How does a small protein grip a surface that mixes negative charge with grease? The target is a putative signal transduction protein with CBS domains from Myxococcota, and its site sets aspartates and glutamates beside exposed methionine and leucine. The binder is a 75-residue minibinder. Every structure and effect here is a computer prediction, and none was measured.

Target sequence: MRVQEIMTADPTVLKPEDTLARADEEMMLGDIRHLPVVDRQGLLLGILSHRDVLAAGDGLDLPVSEYMAEDLVTVGPEVAAHEAAYLILRYAIGSVPVVDDDGHLVGIVTQTDFVRAAYGLLGGKVPVDQIELEEREADRV

Starting binder: SKRVRRDGKRYRRLSRFALRKYYEEGLSKKNLKAFKRLVRKWRRLIKNHPGDFSEDEKREAEELIAELEEVIAAQ

Computed backbone of the complex, before any changes:
């Protein structure tokens, strides 16, 4: 199983000048916790998490470039999926951007992608797209 | 509390954005799930922290929530 088989291809992206408020809106609508930040040519510049948005507090008018992570760990789309899972575990990160040989963003793979894959492999019978997300008080942040 | 008041401001902003997006573009299935989750979070926040909101704030919140619920029901 390769990264490209489980990743979200052509993910929603941010520009470095986008506001944290814009990021919050995109994360809410898309049910996404991580958004890649790219330049005008699609070159990966950083990644913003929902935790980063919350850490800004009332500073939602600030640009995403001030809060994004820039020390990135990435994989190619042809890499074995377990290597991306290893990076998630090793660095305690929520997602890994997928880039081509030139550094252009082609996808994102997340912890949830692996939980979804494991759910099916472990005998989950309810189709994953029919599972509605419910946030509980203990899951806030 | 400060966190509860911040969450209330966030849910108000997100609700207005969500309704604007609906009126301009309609809803996808993924957007519908997001609307349902937003309503649930906001109702829970007010229910669990009634003293952190004025009566006017509660009324405004319920008006936005009711509008979101109407959009959800129409799908």
């Amino acid at each position: 199983m390769r990264v490209q088989e489980i990743m979200t291809a052509d993910p929603t992206v941010l520009k470095p000048e986008d506001t944290l408020a814009r990021a919050d809106e995109e994360m809410m609508l898309g049910d996404i916790r991580h958004l890649p930040v790219v330049d005008r040519q699609g070159l990966l510049l950083g990644i913003l998490s929902h935790r980063d948005v919350l850490a800004a507090g009332d500073g939602l008018d600030l640009p995403v470039s001030e809060y994004m992570a820039e020390d990135l760990v990435t994989v190619g789309p042809e890499v074995a999926a377990h290597e991306a899972a290893y990076l998630i575990l090793r660095y305690a990160i929520g997602s890994v951007p997928v880039v081509d040989d030139d550094g252009h963003l082609v996808g994102i793979v997340t912890q949830t992608d692996f939980v979804r894959a494991a759910y099916g492999l472990l005998g989950g019978k309810v189709p994953v797209d029919q599972i509605e997300l419910e946030e509980r008080e203990a899951d806030r942040v | 509390s400060k966190r509860v008041r911040r969450d209330g401001k966030r849910y108000r902003r997100l609700s207005r954005f969500a309704l604007r997006k609906y009126y301009e573009e309609g809803l996808s299935k993924k957007n519908l799930k997001a609307f349902k989750r937003l309503v649930r979070k906001w109702r829970r926040l007010i229910k669990n922290h009634p003293g952190d909101f004025s009566e006017d704030e509660k009324r405004e919140a319920e008006e936005l929530i009711a509008e979101l619920e109407e959009v959800i029901a129409a799908q």

Each mutant is built from the best design so far, the incumbent, and compared with it. Swaps always refer to the binder.

## Mutant 1

Q: What does D7L+F17R+K30R do? Binder F17 rests on target E25 and L29, K30 meets target G30, and D7 has no stable partner.

A: The predicted effect is strongly negative, with no reliable docking. Putting a charge beside the target's leucine may hurt, but the swaps cannot be separated.

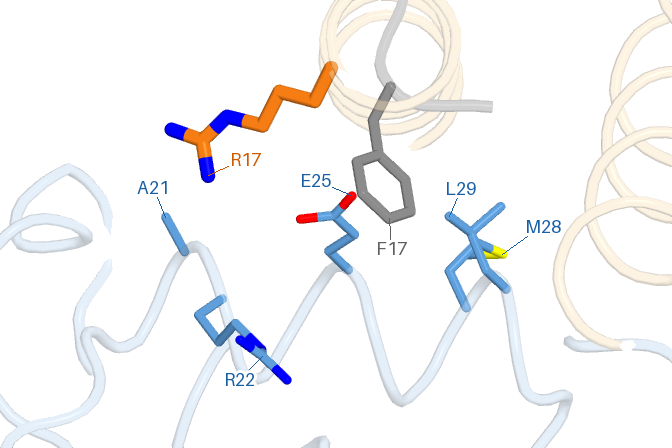
F17R near target E25, M28 and L29, with the old side chain gray, the new one orange and target residues blue. The close-ups each come from a single predicted structure, whose polar contacts are dashed; the text goes by what most predictions agree on, which may be fewer bonds.

## Mutant 2

Q: How does R10L+N31K fare? Binder R10 forms a salt bridge with target D24 and a hydrogen bond with H50, while N31 grazes target L29.

A: It is computed to be very unfavorable, and the binder's placement becomes uncertain. Leucine can make neither of arginine's polar bonds, a plausible cause.

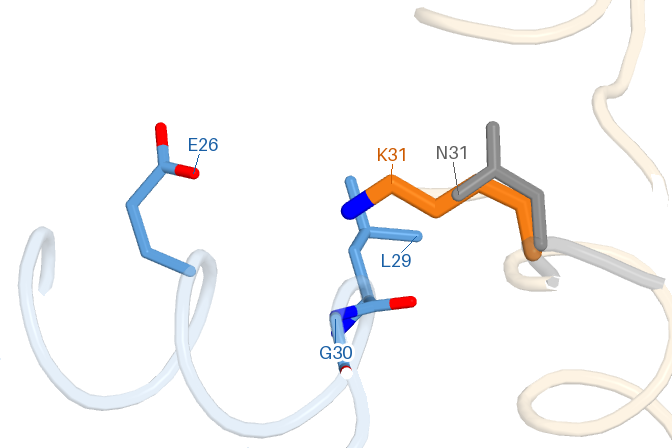
N31K, overlaid on the incumbent's pose, near target E26, L29 and G30.

## Mutant 3

Q: What about R13V, at a binder arginine that pairs with target D24?

A: This lone swap has a large negative predicted effect, leaving no dependable pose. Short, neutral valine probably lacks the reach and charge that suit this acidic patch.

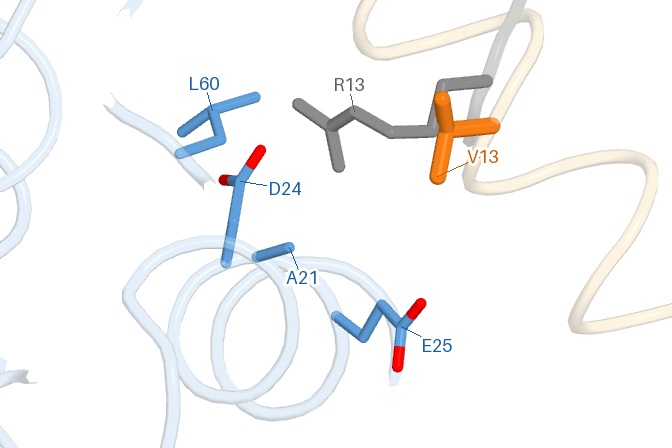
R13V near target A21, D24, E25 and L60.

## Mutant 4

Q: What comes of K30N+A34V+N48Q? Binder K30 lies against target G30, A34 against target M28 and L29, and N48 skims target E137.

A: The set is computed to be unfavorable, and its docking is unclear. Branched valine may crowd a spot where alanine fits.

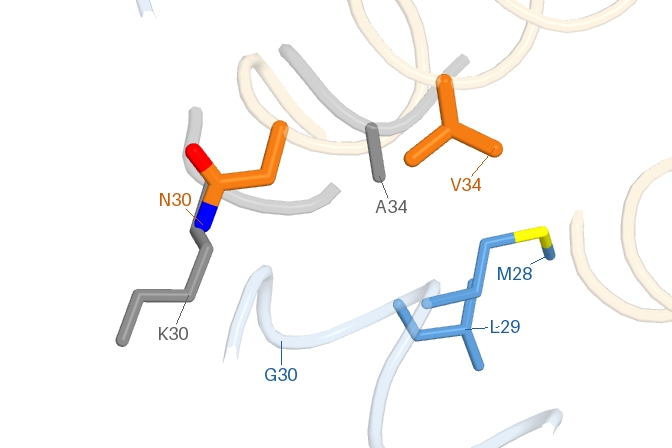
A34V and K30N near target M28, L29 and G30.

## Mutant 5

Q: And F17M+A34Q+R44I? Binder F17 and A34 share target L29, while R44 brushes target E135, R136 and E137.

A: The predicted effect is sharply negative, with no trustworthy complex. The swaps may disturb the fit around L29 while withdrawing positive charge from an acidic stretch.

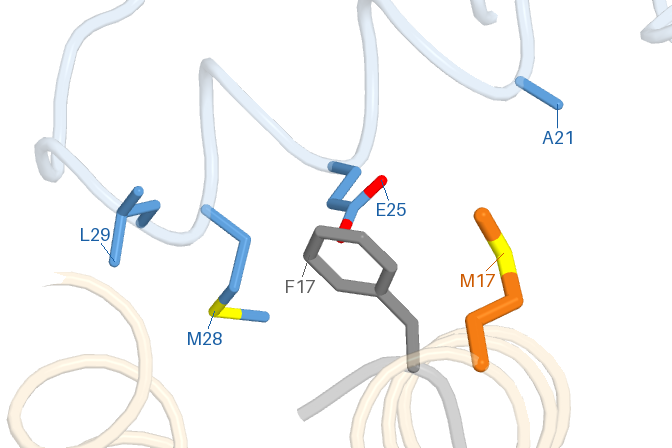
F17M near target A21, E25, M28 and L29.

## Mutant 6

Q: What happens with D7E, where the binder's aspartate has no lasting target contact?

A: The predicted effect is positive, and this becomes the incumbent. E7 has no stable partner either, so contacts do not explain the gain. Its extra length might bring the charge nearer target R140.

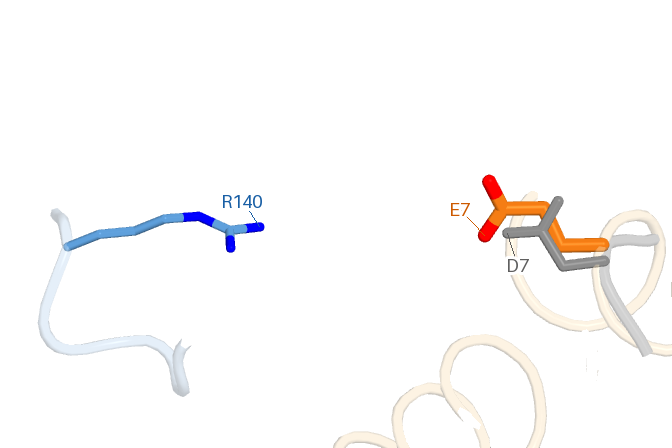
D7E and target R140.

## Mutant 7

Q: How does L14K+K21F+K30N compare? Binder L14 nestles among target D24, E25 and M28, K21 leans on target L29, and K30 on target G30.

A: It is computed to be highly unfavorable, with no clear placement. Despite the nearby acids, lysine may be a poor substitute for leucine against methionine.

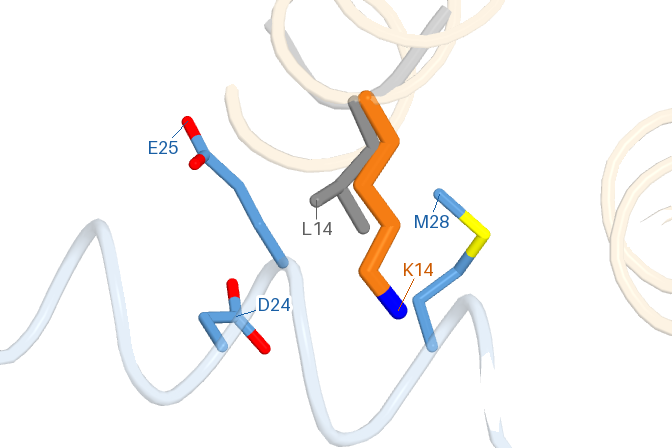
L14K, overlaid on the incumbent's pose, near target D24, E25 and M28.

## Mutant 8

Q: What does A34V+R37Y+R44Y bring? Binder A34 touches target M28 and L29, and R37 and R44 form salt bridges with target D31 and E135, respectively.

A: A large negative predicted effect, and no reliable pose. Tyrosines cannot replace those charge pairs, though valine may share the blame.

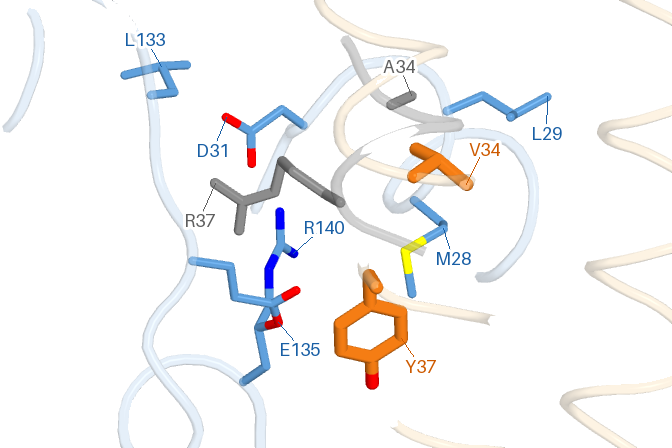
R37Y and A34V near target M28, L29, D31 and E135.

## Mutant 9

Q: What about L14V+R44I? Binder L14 contacts target D24, E25 and M28, and R44 pairs with target E135.

A: The pair is computed to be very unfavorable, and the binder shifts. V14 keeps E25 and M28 but loses D24, while I44 only grazes E135. Binder R10 and Y11 now meet M28, but R10 loses its hydrogen bond to target H50. A shorter side chain and a missing charge could both unsettle the fit.

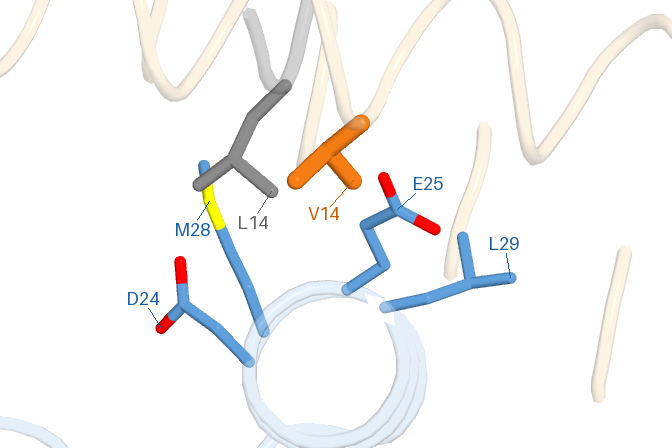
L14V near target D24, E25, M28 and L29.

## Mutant 10

Q: How does L14M+F35D+K41A do? Binder L14 sits against target D24, E25 and M28, while F35 and K41 lightly touch target L29 and E135, respectively.

A: The predicted effect is strongly negative, and docking is unresolved. Methionine stays hydrophobic, so the cause may instead be the charge change: an acid gained and a base lost near an acidic site.

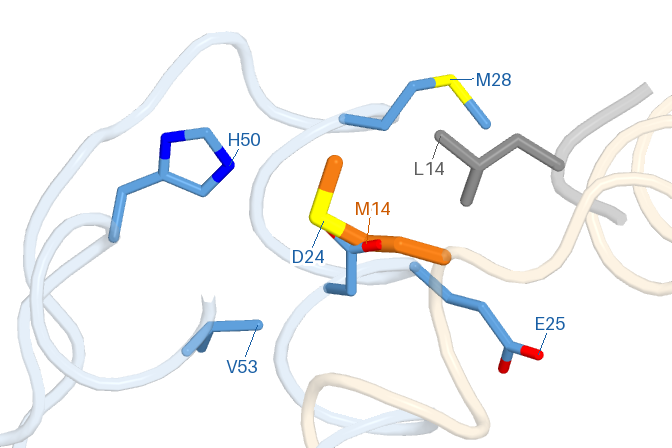
L14M, overlaid on the incumbent's pose, near target D24, E25 and M28.

## Mutant 11

Q: What follows from L14I+K30E+A34K? Binder L14 and A34 both contact target M28, and K30 meets target G30.

A: No dependable complex emerges from a set computed to be deeply unfavorable. Altered branching and new charges around the hydrophobic patch are all suspects.

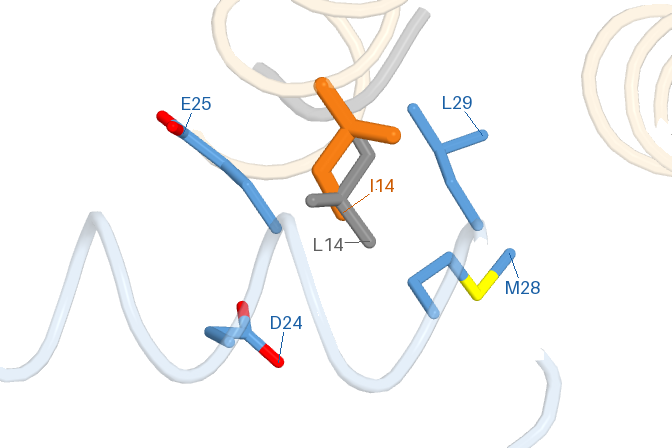
L14I near target D24, E25, M28 and L29.

## Mutant 12

Q: What does A18L do, where the binder's alanine just reaches target M28?

A: The predicted effect is neutral, so the incumbent stays. L18 brushes target L29, while binder F17 and A34 lose M28 and K30 loses target G30. The added bulk seems to rearrange contacts without net benefit.

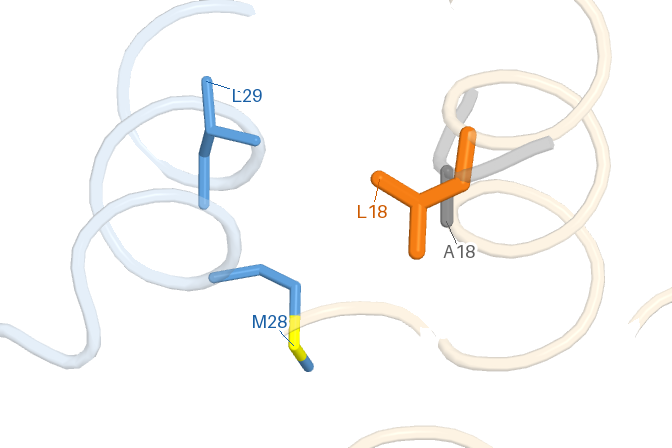
A18L near target M28 and L29.

## Mutant 13

Q: And K30Y+A34M? Binder K30 rests against target G30, and A34 against target M28 and L29.

A: This is computed to be very unfavorable, with no settled pose. Bulkier side chains may prop the binder's second helix away from the target.

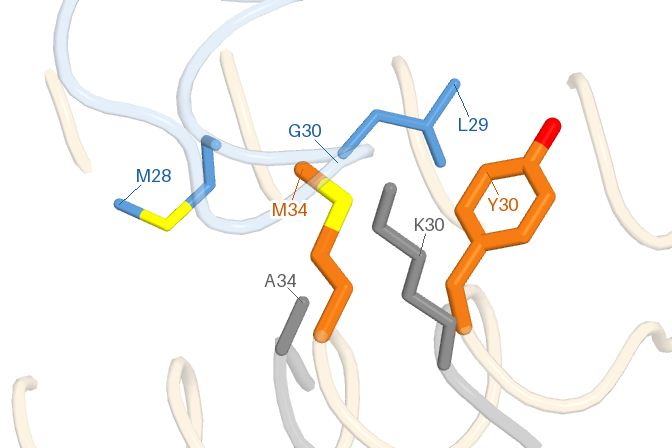
A34M and K30Y near target M28, L29 and G30.

## Mutant 14

Q: How does R10K+R37I fare? Binder R10 bonds with target D24 and H50, and R37 pairs with target D31.

A: The predicted effect is large and negative, and placement is uncertain. Lysine keeps the charge but may miss arginine's hydrogen bonding, while isoleucine cannot form a salt bridge.

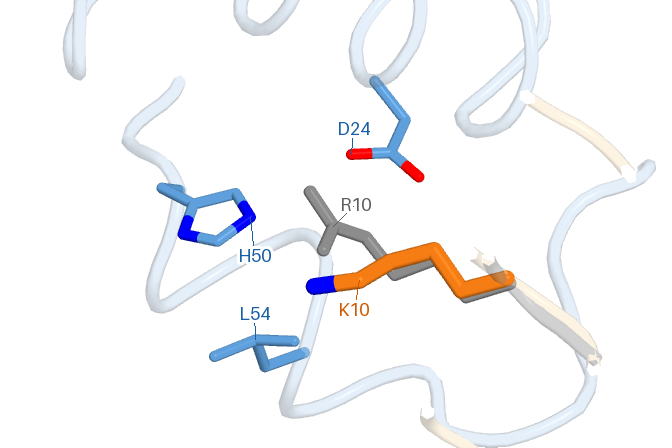
R10K, overlaid on the incumbent's pose, near target D24, H50 and L54.

## Mutant 15

Q: What comes of R13K+A18L+I46L? Binder R13 pairs with target D24 and touches L60, A18 grazes target M28, and I46 has no regular target contact.

A: The combination is computed to be favorable and becomes the incumbent. K13 gives up the salt bridge and only skims L60, L18 brushes target M28 and L29, and L46 still has no partner. Elsewhere, binder R10 gains target L54, K30 trades target G30 for L29, and K41 gains M28 as F17 loses it. This repacking may explain the benefit, but no single swap can be credited.

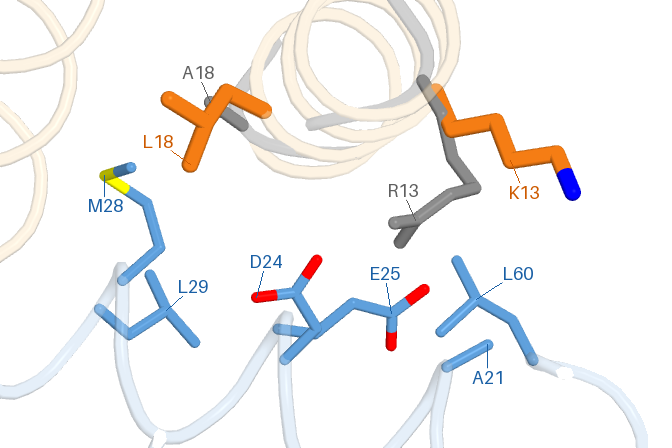
R13K and A18L near target D24, M28, L29 and L60.

## Mutant 16

Q: What about K13R+N31L? Binder K13 lightly touches target L60, as N31 does target L29.

A: Its predicted effect is positive, and both swaps are carried forward. R13 regains the salt bridge with target D24 and lies against A21, while L31 still only grazes L29. The restored pairing is a likely contributor, though leucine may also help.

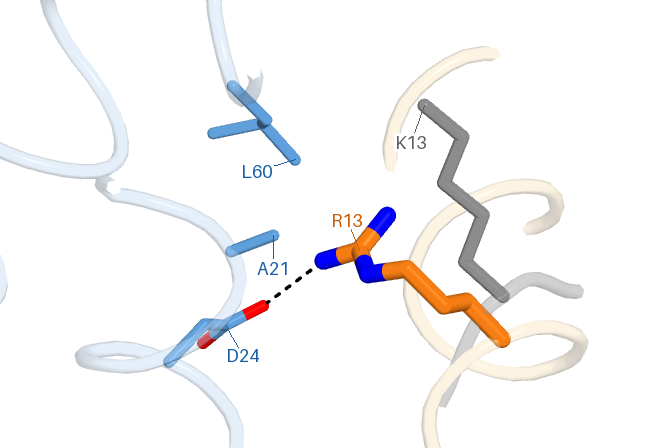
K13R near target A21, D24 and L60.

## Mutant 17

Q: What does R37Y+R44Y do? Binder R37 pairs with target D31 and hydrogen-bonds to the backbone of M28 and L29. R44 pairs with target E134 and bonds to the backbone of E135.

A: It is computed to be strongly unfavorable, with no reliable docking. Binder A34 is unchanged this time, so the tyrosines together suffice, probably by removing charge pairs and backbone bonds.

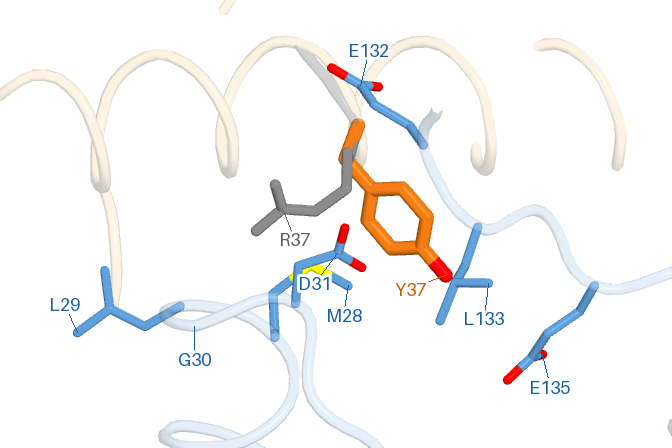
R37Y, overlaid on the incumbent's pose, near target M28, L29 and D31.

## Mutant 18

Q: How does L18M compare, where the binder's leucine skims target M28 and L29?

A: The predicted effect is negligible, and L18 stays. M18 grazes only M28, which binder L38 no longer contacts. This peripheral position appears to tolerate several nonpolar side chains.

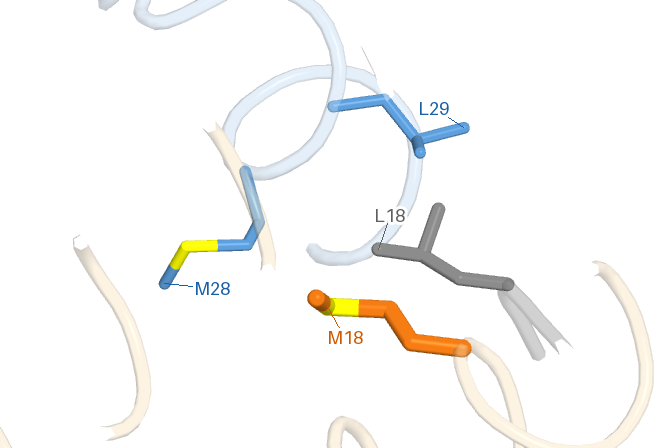
L18M near target M28 and L29.

## What this target wants

The best design is mutant 16, which differs from the start by D7E+A18L+N31L+I46L. It is computed to be far more favorable, with a confidently modelled interface.

Final binder: SKRVRREGKRYRRLSRFLLRKYYEEGLSKKLLKAFKRLVRKWRRLLKNHPGDFSEDEKREAEELIAELEEVIAAQ

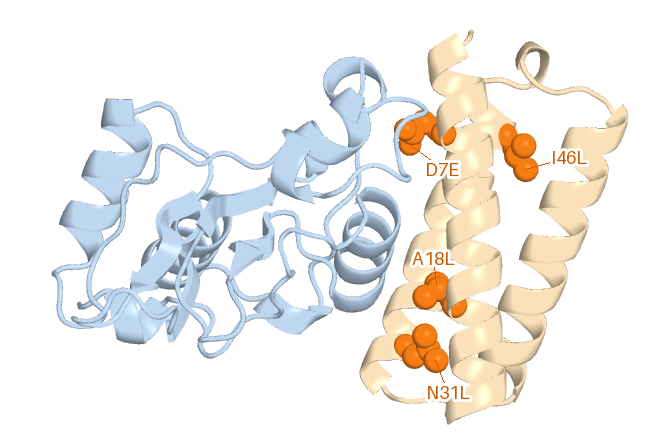
The final complex, with the target pale blue, the binder pale orange and side chains changed from the start as orange spheres.

The predictions favor long, positive side chains facing the target's acids. Binder R10 and R13 pair with target D24, R37 with D31, and R44 with E134, with R10, R37 and R44 adding hydrogen bonds. Binder R6 and R40 extend the pattern to target D58 and E132. Charges are reversed at binder position 7, where glutamate is preferred to aspartate and pairs with target R140 in the final model.

Around target E25, M28 and L29, the predictions favor keeping binder L14, F17 and a small A34, with the lysines at 21, 30 and 41 lying against the hydrophobic patch. Binder position 18 accepts alanine, leucine or methionine.

They disfavor neutral replacements for the interface arginines, reshaping L14, and adding bulk or charge at position 34. Most of that evidence comes from combined swaps, and only R13V shows a loss from a single change.